# Reshaping an antibody Fv against a RelE/ParE family toxin

An arginine stands on a helix of this bacterial type II toxin-antitoxin system toxin, a RelE/ParE family member. Around it lies a largely helical site of lysines and hydrophobic side chains, with a strand tyrosine at one edge. The structures and outcomes described here are all computed, with no affinity measurements behind them.

Target sequence: MKIIYKDTFVERFEKQLKYIAKNNPKSARKLKSELLQRIKSIPENPYLFRKSIYFENDSIRDLVHKGYTIVFRIHENQIELFGFIRFQEKPTD

Starting Fv: VH: QVQLQQSGSELVRPGASVKLSCKASGYYFLAADMHWVKQRPGQGLEWIGTIDPMLGVTYYDEKFKNKATLTVDTSSSTAFMQLSSLTSEDSAVYFCTRGDDGDGYSYEFEYWGQGTLVTVSA VL: QAVVTQESALTTSPGETVTLTCRSSTGAVGKGQYANWVQEKPDHFFTGLIGDTSNRFPGVPARFSGSLIGHKAALTITGAQTEDESVYFCALSSDNYHVFGGGTKLTVL

In silico complex, binder last:
Amino acid sequence: MKIIYKDTFVERFEKQLKYIAKNNPKSARKLKSELLQRIKSIPENPYLFRKSIYFENDSIRDLVHKGYTIVFRIHENQIELFGFIRFQEKPTD
Amino acid sequence: QVQLQQSGSELVRPGASVKLSCKASGYYFLAADMHWVKQRPGQGLEWIGTIDPMLGVTYYDEKFKNKATLTVDTSSSTAFMQLSSLTSEDSAVYFCTRGDDGDGYSYEFEYWGQGTLVTVSA
Amino acid sequence: QAVVTQESALTTSPGETVTLTCRSSTGAVGKGQYANWVQEKPDHFFTGLIGDTSNRFPGVPARFSGSLIGHKAALTITGAQTEDESVYFCALSSDNYHVFGGGTKLTVL
Repeated sequence: MKIIYKDTFVERFEKQLKYIAKNNPKSARKLKSELLQRIKSIPENPYLFRKSIYFENDSIRDLVHKGYTIVFRIHENQIELFGFIRFQEKPTD
Repeated sequence: QVQLQQSGSELVRPGASVKLSCKASGYYFLAADMHWVKQRPGQGLEWIGTIDPMLGVTYYDEKFKNKATLTVDTSSSTAFMQLSSLTSEDSAVYFCTRGDDGDGYSYEFEYWGQGTLVTVSA
Repeated sequence: QAVVTQESALTTSPGETVTLTCRSSTGAVGKGQYANWVQEKPDHFFTGLIGDTSNRFPGVPARFSGSLIGHKAALTITGAQTEDESVYFCALSSDNYHVFGGGTKLTVL
């Protein structure tokens, strides 16, 4: 399966990682690497990822990592990354 | 198809600077680190440095940290290396090369540019 | 920093198994340090063969394998072919820093 990086994902992903890198370049590089590694694993079994909590569509899934959510669509032979969301505040924190 | 297209050969004088380019295509440019490598005639390879094109973070071999400066232009998917204060020891072929676009710490030097010959001559 | 050492030259014959080695002056190749293997063909045509010590890149023939032998990285060609006559470079990588070996000229007679 081919991975497609939509502009709506790329722009948010880049912006967030650049924001982190201003004060923590090492942490930003680590997070970038971890997220990209998780993304590259999606095609192995894309339906093992949770159904997206943001959309009513069983083909849209969430990849959750360290308070970030990557939203992707499973479509034919493609994994389409189109969303990147930061959970900024939690009730218990 | 991953392609790394490098700029043409350079003939320059000692003490000058030169800026080499490497235009990338066929992959998510911001995902993979870009490396620069030097090869002098009849000698092996020397790693010069690496740039993370998304974050602008750079790493240099100690020998080159006052010689080379790595930059990118993300809008054109192009990496650059500027070499300063050129001497005859800087005469070499220079390559850009990248690793896998999924986990940039484990797979390095997978795809290579064609090289740029730099000749430093009085 | 580290010096990476490879055999300067090796000779083999078609159908034979040959092993190239790569060692670091700073100790064992292994956890925290990994090997990349690169082939140079005539006219400065470089291509990657192996990353992360043992992972063959797509399109690289199955006769090429990477491993650790003792404290060294190793590139093994099982059933060498005449087109495998090339220079092979090892690069050892750690913490975003990389060091190339001097390269091994492989002759296949």

Numbering runs sequentially along each chain. Binder residues are called heavy or light, and all others belong to the toxin.

In the starting model, Arg29 formed salt bridges with heavy Asp33 and Asp52 and hydrogen bonds with heavy Tyr59 and light Asn96. Heavy Met54 and Leu55 lay against the helical surface around Leu17, while heavy Asp100 and Asp101 paired with Lys40. Each round altered the incumbent, the best design up to that point.

## Round 1: heavy Y105L

Carrying heavy Y105L, the Fv was predicted to bind about as well as the incumbent. The CDR-H3 tyrosine had hydrogen-bonded to the backbone of Arg29 and rested against Ser33, whereas leucine made no lasting contact. Those interactions apparently contributed little, and the starting design stayed.

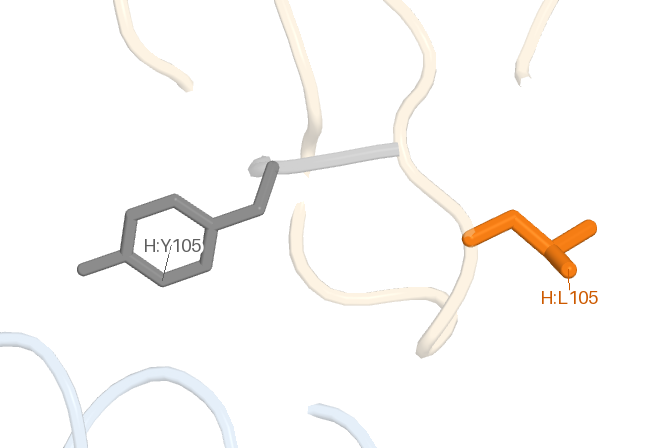
Heavy Y105L, with the old binder laid onto the new pose, the old side chain gray and the new one orange; target residues, blue in these close-ups, are too distant to appear. In every panel, a dashed line is a polar contact in that particular model; a bond that most other predictions lack is treated as absent in the text.

## Round 2: heavy D103T

The predicted call on heavy D103T was essentially no effect on binding. The aspartate, also in CDR-H3, had only grazed Gln37, and threonine held no stable contact. A charge so loosely engaged seemed dispensable, but removing it gave no reason to replace the incumbent.

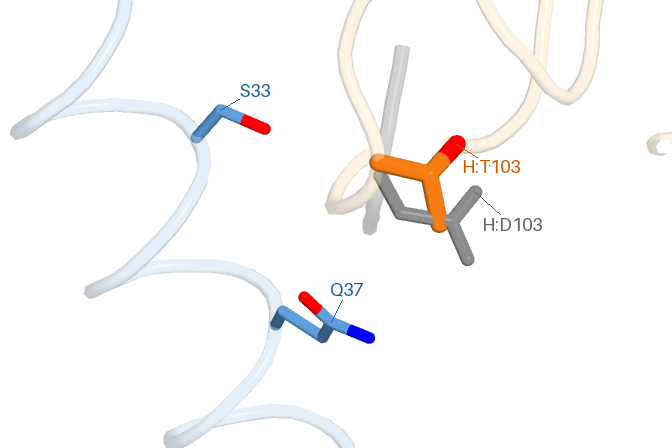
Heavy D103T beside target Ser33 and Gln37.

## Round 3: heavy D52N/G102S

With heavy D52N/G102S, modelled binding was severely impaired. The variant could not be placed reliably on the toxin. Asp52 in CDR-H2 had bridged Arg29 and Lys32, and asparagine keeps its shape without its charge. Heavy Gly102 had made a main-chain hydrogen bond with Gln37, which a side chain might disturb by restricting the loop. Either change could have been responsible.

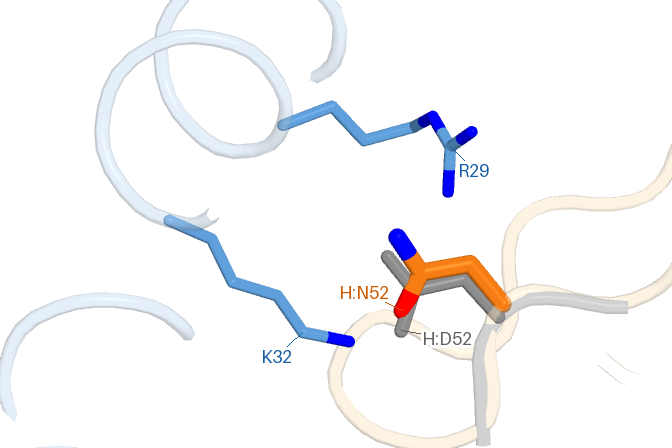
Heavy D52N near target Arg29 and Lys32, with the variant laid onto the earlier design's pose.

## Round 4: heavy L30Y/D101E

Once heavy L30Y/D101E was made, the computed interaction weakened. In CDR-H1, leucine had lain against Glu14 and hydrogen-bonded through its backbone to Lys32. Tyrosine reached Val10 and added a hydrogen bond to Glu14, but the Lys32 bond disappeared. Heavy Glu101 still touched Lys40 and made a backbone hydrogen bond with it, yet lacked the aspartate's salt bridge. The new contacts presumably did not repay the losses, and the pair was dropped.

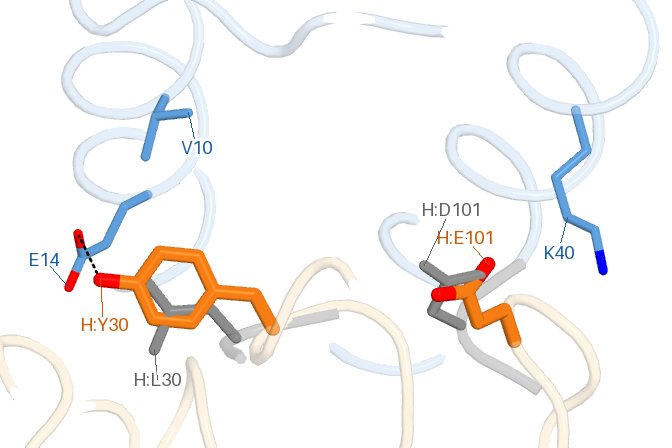
Heavy L30Y/D101E with target Val10, Glu14 and Lys40.

## Round 5: heavy D52S/D100W/Y105G

Predicted affinity after heavy D52S/D100W/Y105G fell sharply. No credible pose emerged. The changes removed the carboxylate facing Arg29 and Lys32, replaced a partner of Lys40 with a bulky indole, and took away the ring beside Ser33. Since round 1 had tolerated losing that ring, the missing charges were the likelier culprits, though glycine could also have loosened the loop.

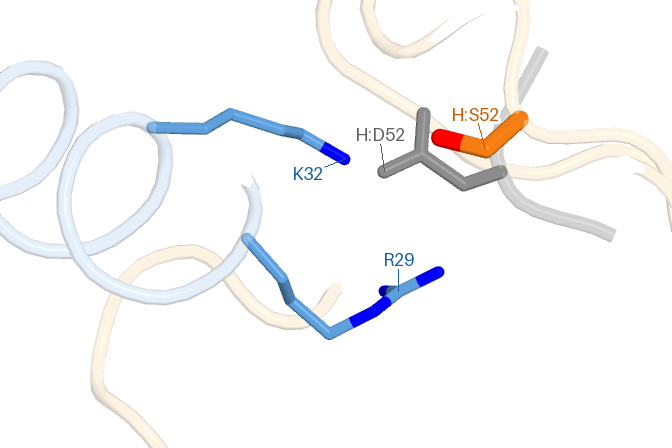
Heavy D52S with target Arg29 and Lys32.

## Round 6: heavy D33H

Carrying heavy D33H, the Fv was expected to be a far weaker binder. The CDR-H1 aspartate had paired with Arg29, and with histidine there the model found no dependable placement. Because this change came alone, it argued directly for the aspartate. Histidine is larger and mostly neutral, a poor substitute beside a guanidinium group.

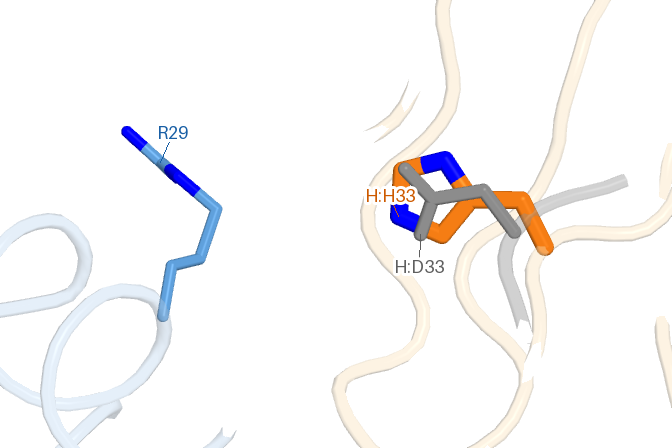
Heavy D33H beside target Arg29.

## Round 7: heavy Y28H

For heavy Y28H, the prediction was a large reduction in binding. The CDR-H1 tyrosine had packed against Tyr5 and Val10. Histidine kept Val10 and hydrogen-bonded to Asp7, but let go of Tyr5. Elsewhere, heavy Leu30 gained Val10, while heavy Ala31 lost Leu36 and heavy Met54 lost Leu17. A polar ring seemed to suit this hydrophobic patch badly, unsettling the neighbouring packing as well.

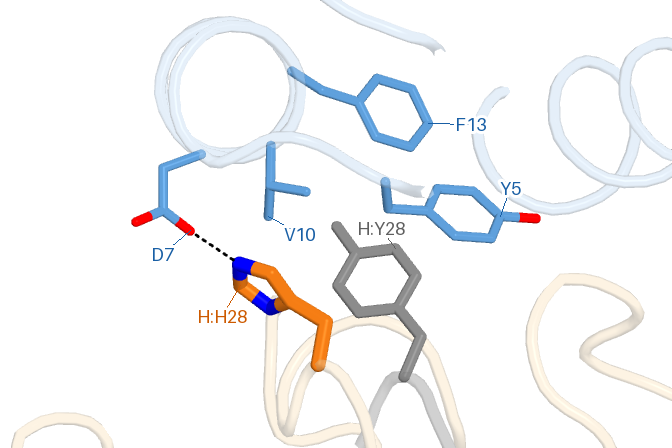
Heavy Y28H among target Tyr5, Asp7, Val10 and Phe13.

## Round 8: heavy Y28L

With heavy Y28L, modelled binding improved over the incumbent. Leucine retained Tyr5 but no longer reached Val10, so the contacts alone did not explain the gain. Taken with the histidine result, it suggested that the patch preferred a wholly nonpolar side chain. This variant became the incumbent.

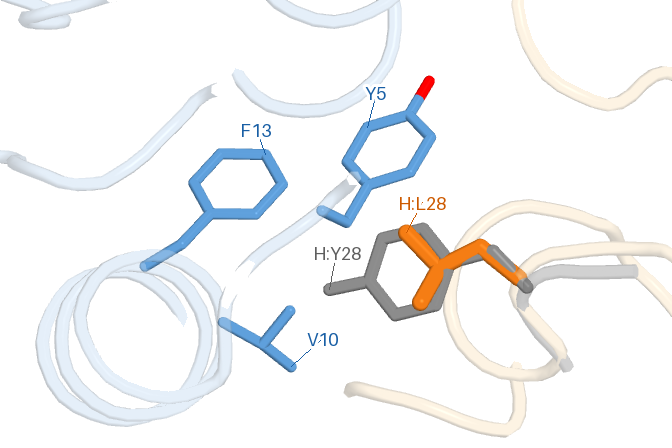
Heavy Y28L among target Tyr5, Val10 and Phe13.

## Round 9: heavy D52R/Y105F

Once heavy D52R/Y105F was introduced, the predicted interaction was badly undermined. The pose became uncertain. Heavy Tyr105 had no persistent contact in the new incumbent, so losing its hydroxyl probably mattered little. Arginine at heavy 52, however, put a positive charge where aspartate had engaged Arg29 and Lys32, making repulsion the natural suspect.

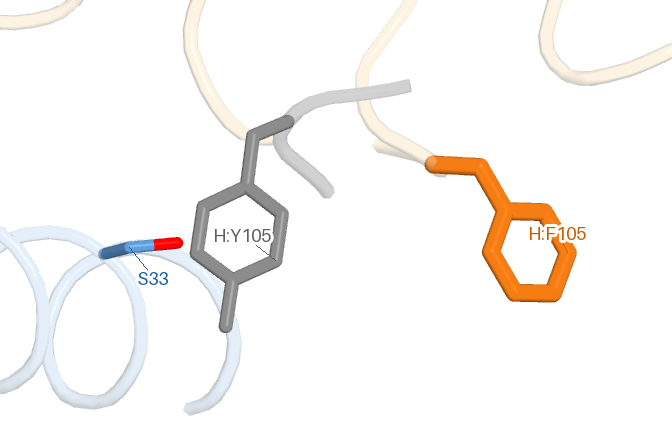
Heavy Y105F near target Ser33, with the variant laid onto the earlier design's pose.

## Round 10: heavy M54F/G102E

Computed affinity after heavy M54F/G102E was greatly reduced. The model could not settle on a binding mode. In CDR-H2, the flexible methionine had fitted among Phe13, Glu14, Leu17 and Lys32, where a rigid ring might not. Glutamate at heavy 102 added bulk and charge at the backbone contact with Gln37. Their effects could not be separated.

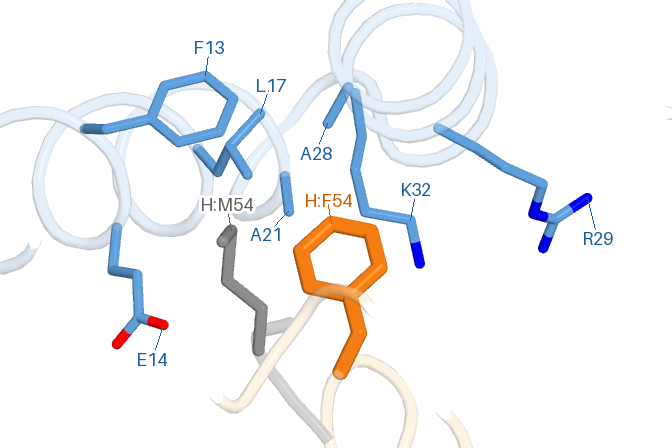
Heavy M54F amid target residues including Phe13, Glu14, Leu17 and Lys32.

## Round 11: heavy D33W/Y59D/G102H

Carrying heavy D33W/Y59D/G102H, the Fv was predicted to bind much more weakly. It had no trustworthy pose. Arg29 lost its salt-bridge partner at heavy 33 and the CDR-H2 tyrosine that had both packed and hydrogen-bonded against it, while the glycine beside Gln37 acquired a ring. Given round 6, losing heavy Asp33 might have sufficed, so little could be concluded about the other changes.

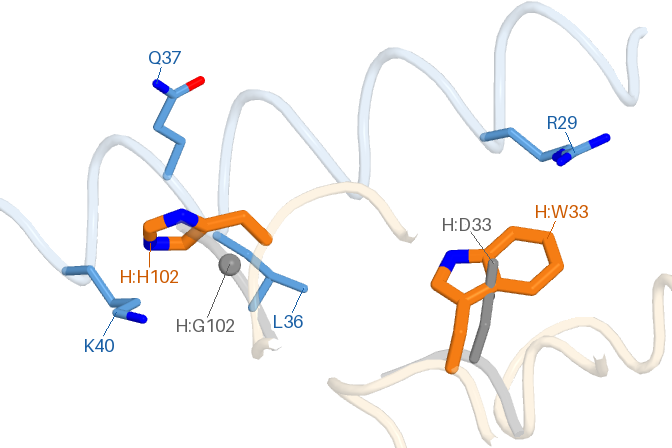
Heavy G102H and D33W with target Arg29, Leu36, Gln37 and Lys40.

## Round 12: heavy A31E/L55F

The call on heavy A31E/L55F was a steep drop in predicted binding. Glutamate in CDR-H1 kept alanine's contact with Leu36 and added a salt bridge to Lys40. Phenylalanine in CDR-H2 retained Leu17, Ala28 and Arg29, exchanging Lys18 for Ala21 and Lys32, while heavy Val57 came away from Arg29. The cost may have come from a charge beside hydrophobic Leu36, or from the ring crowding its neighbours. The added salt bridge did not rescue the pair.

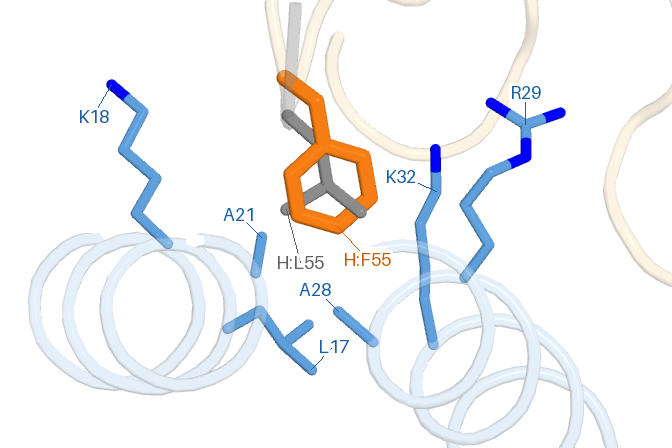
Heavy L55F with target Leu17, Lys18, Ala21, Ala28, Arg29 and Lys32.

## Round 13: heavy L28F/Y105G

With heavy L28F/Y105G, the Fv was improved in modelled binding. Where leucine had touched only Tyr5, phenylalanine spanned Tyr5, Val10 and Leu36, offering tyrosine's reach without its hydroxyl. Heavy 105 had no stable contact before or after. Fuller nonpolar packing was the plausible explanation, although an effect of glycine on the loop could not be excluded. Both changes were carried forward.

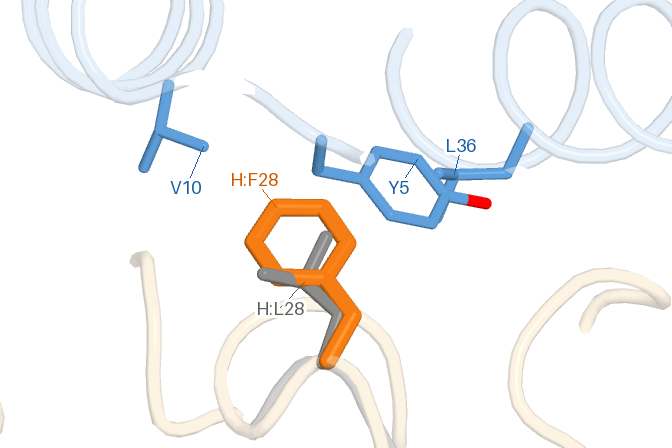
Heavy L28F against target Tyr5, Val10 and Leu36.

## Round 14: heavy D103P/E110D and light K31D

Once heavy D103P/E110D and light K31D were made, the predicted interaction strengthened. Heavy Asp103 had merely brushed Ser33 and Gln37, but proline packed against Lys40 and Ser41. The loop's contacts rearranged. Heavy Asp101 traded its Lys40 salt bridge for hydrogen bonds to Ser33 and Gln37, and heavy Gly102 lost its backbone bond to Gln37.

Heavy 110 in CDR-H3 and light 31 in CDR-L1 made no lasting target contact in either form. Proline may have stiffened the loop usefully, and the light-chain charge reversal may have suited the basic site, but neither was tested alone. All three changes entered the incumbent.

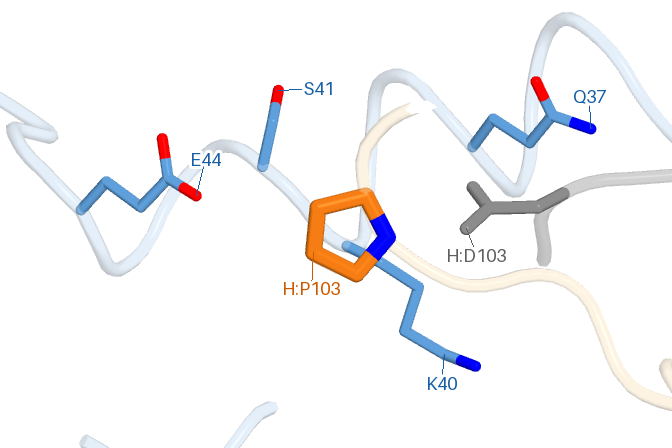
Heavy D103P with target Gln37, Lys40, Ser41 and Glu44, the old binder laid onto the new pose.

## Round 15: heavy S106D and light D95S

Expected affinity after heavy S106D and light D95S was reduced. In CDR-H3, serine had skimmed Gln37, and aspartate only skimmed Ser33 and Gln37. In CDR-L3, serine lost the aspartate's faint contact with Lys26. Heavy Pro103 also slipped off Ser41, hinting at a loop shift, but these small differences did not clearly account for the result. The incumbent stayed.

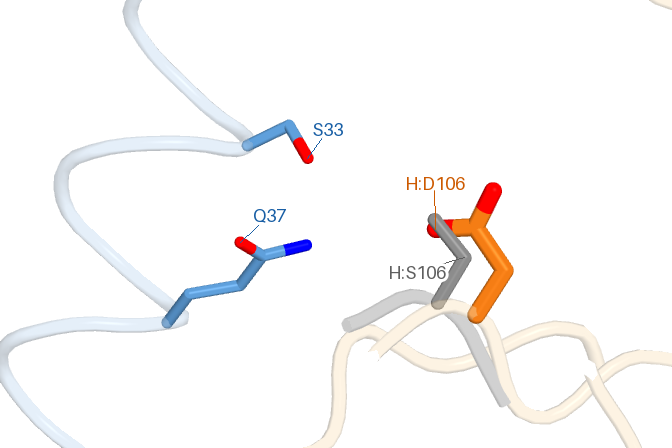
Heavy S106D beside target Ser33 and Gln37.

## The final design

The best design was that of round 14, predicted to bind far better than the start and modelled with a confident interface. It carried heavy Y28F/D103P/Y105G/E110D and light K31D.

Final Fv: VH: QVQLQQSGSELVRPGASVKLSCKASGYFFLAADMHWVKQRPGQGLEWIGTIDPMLGVTYYDEKFKNKATLTVDTSSSTAFMQLSSLTSEDSAVYFCTRGDDGPGGSYEFDYWGQGTLVTVSA VL: QAVVTQESALTTSPGETVTLTCRSSTGAVGDGQYANWVQEKPDHFFTGLIGDTSNRFPGVPARFSGSLIGHKAALTITGAQTEDESVYFCALSSDNYHVFGGGTKLTVL

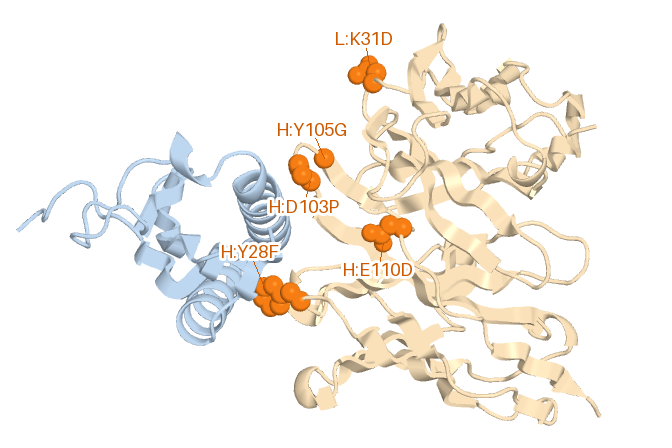
The final complex, with the target pale blue, the binder pale orange and the side chains that differ from the start as orange spheres.

## What this toxin wants from a binder

The predictions favor an acidic cradle for Arg29 and Lys32, built from heavy Asp33 and Asp52, with heavy Tyr59 and light Asn96 hydrogen-bonding to the arginine. Every variant lacking either aspartate lost its pose, although only heavy 33 was changed alone.

At heavy 28 they favor a nonpolar side chain against Tyr5 and Val10, with phenylalanine in the best design and histidine one to avoid. They also favor keeping heavy Leu30 and Ala31, and flexible or aliphatic heavy Met54 and Leu55 around Leu17. Larger replacements at these positions fared worse, though always alongside another change.

In CDR-H3, the favored arrangement has heavy Asp100 paired with Lys40, Asp101 bonded to Ser33 and Gln37, and Pro103 against Lys40 and Ser41. Heavy Gly102 is safest retained, since its replacements appeared only in poor combinations, while heavy 105 needs no aromatic ring. An extra hydrogen bond or salt bridge is not worth pursuing if it disturbs the surrounding packing.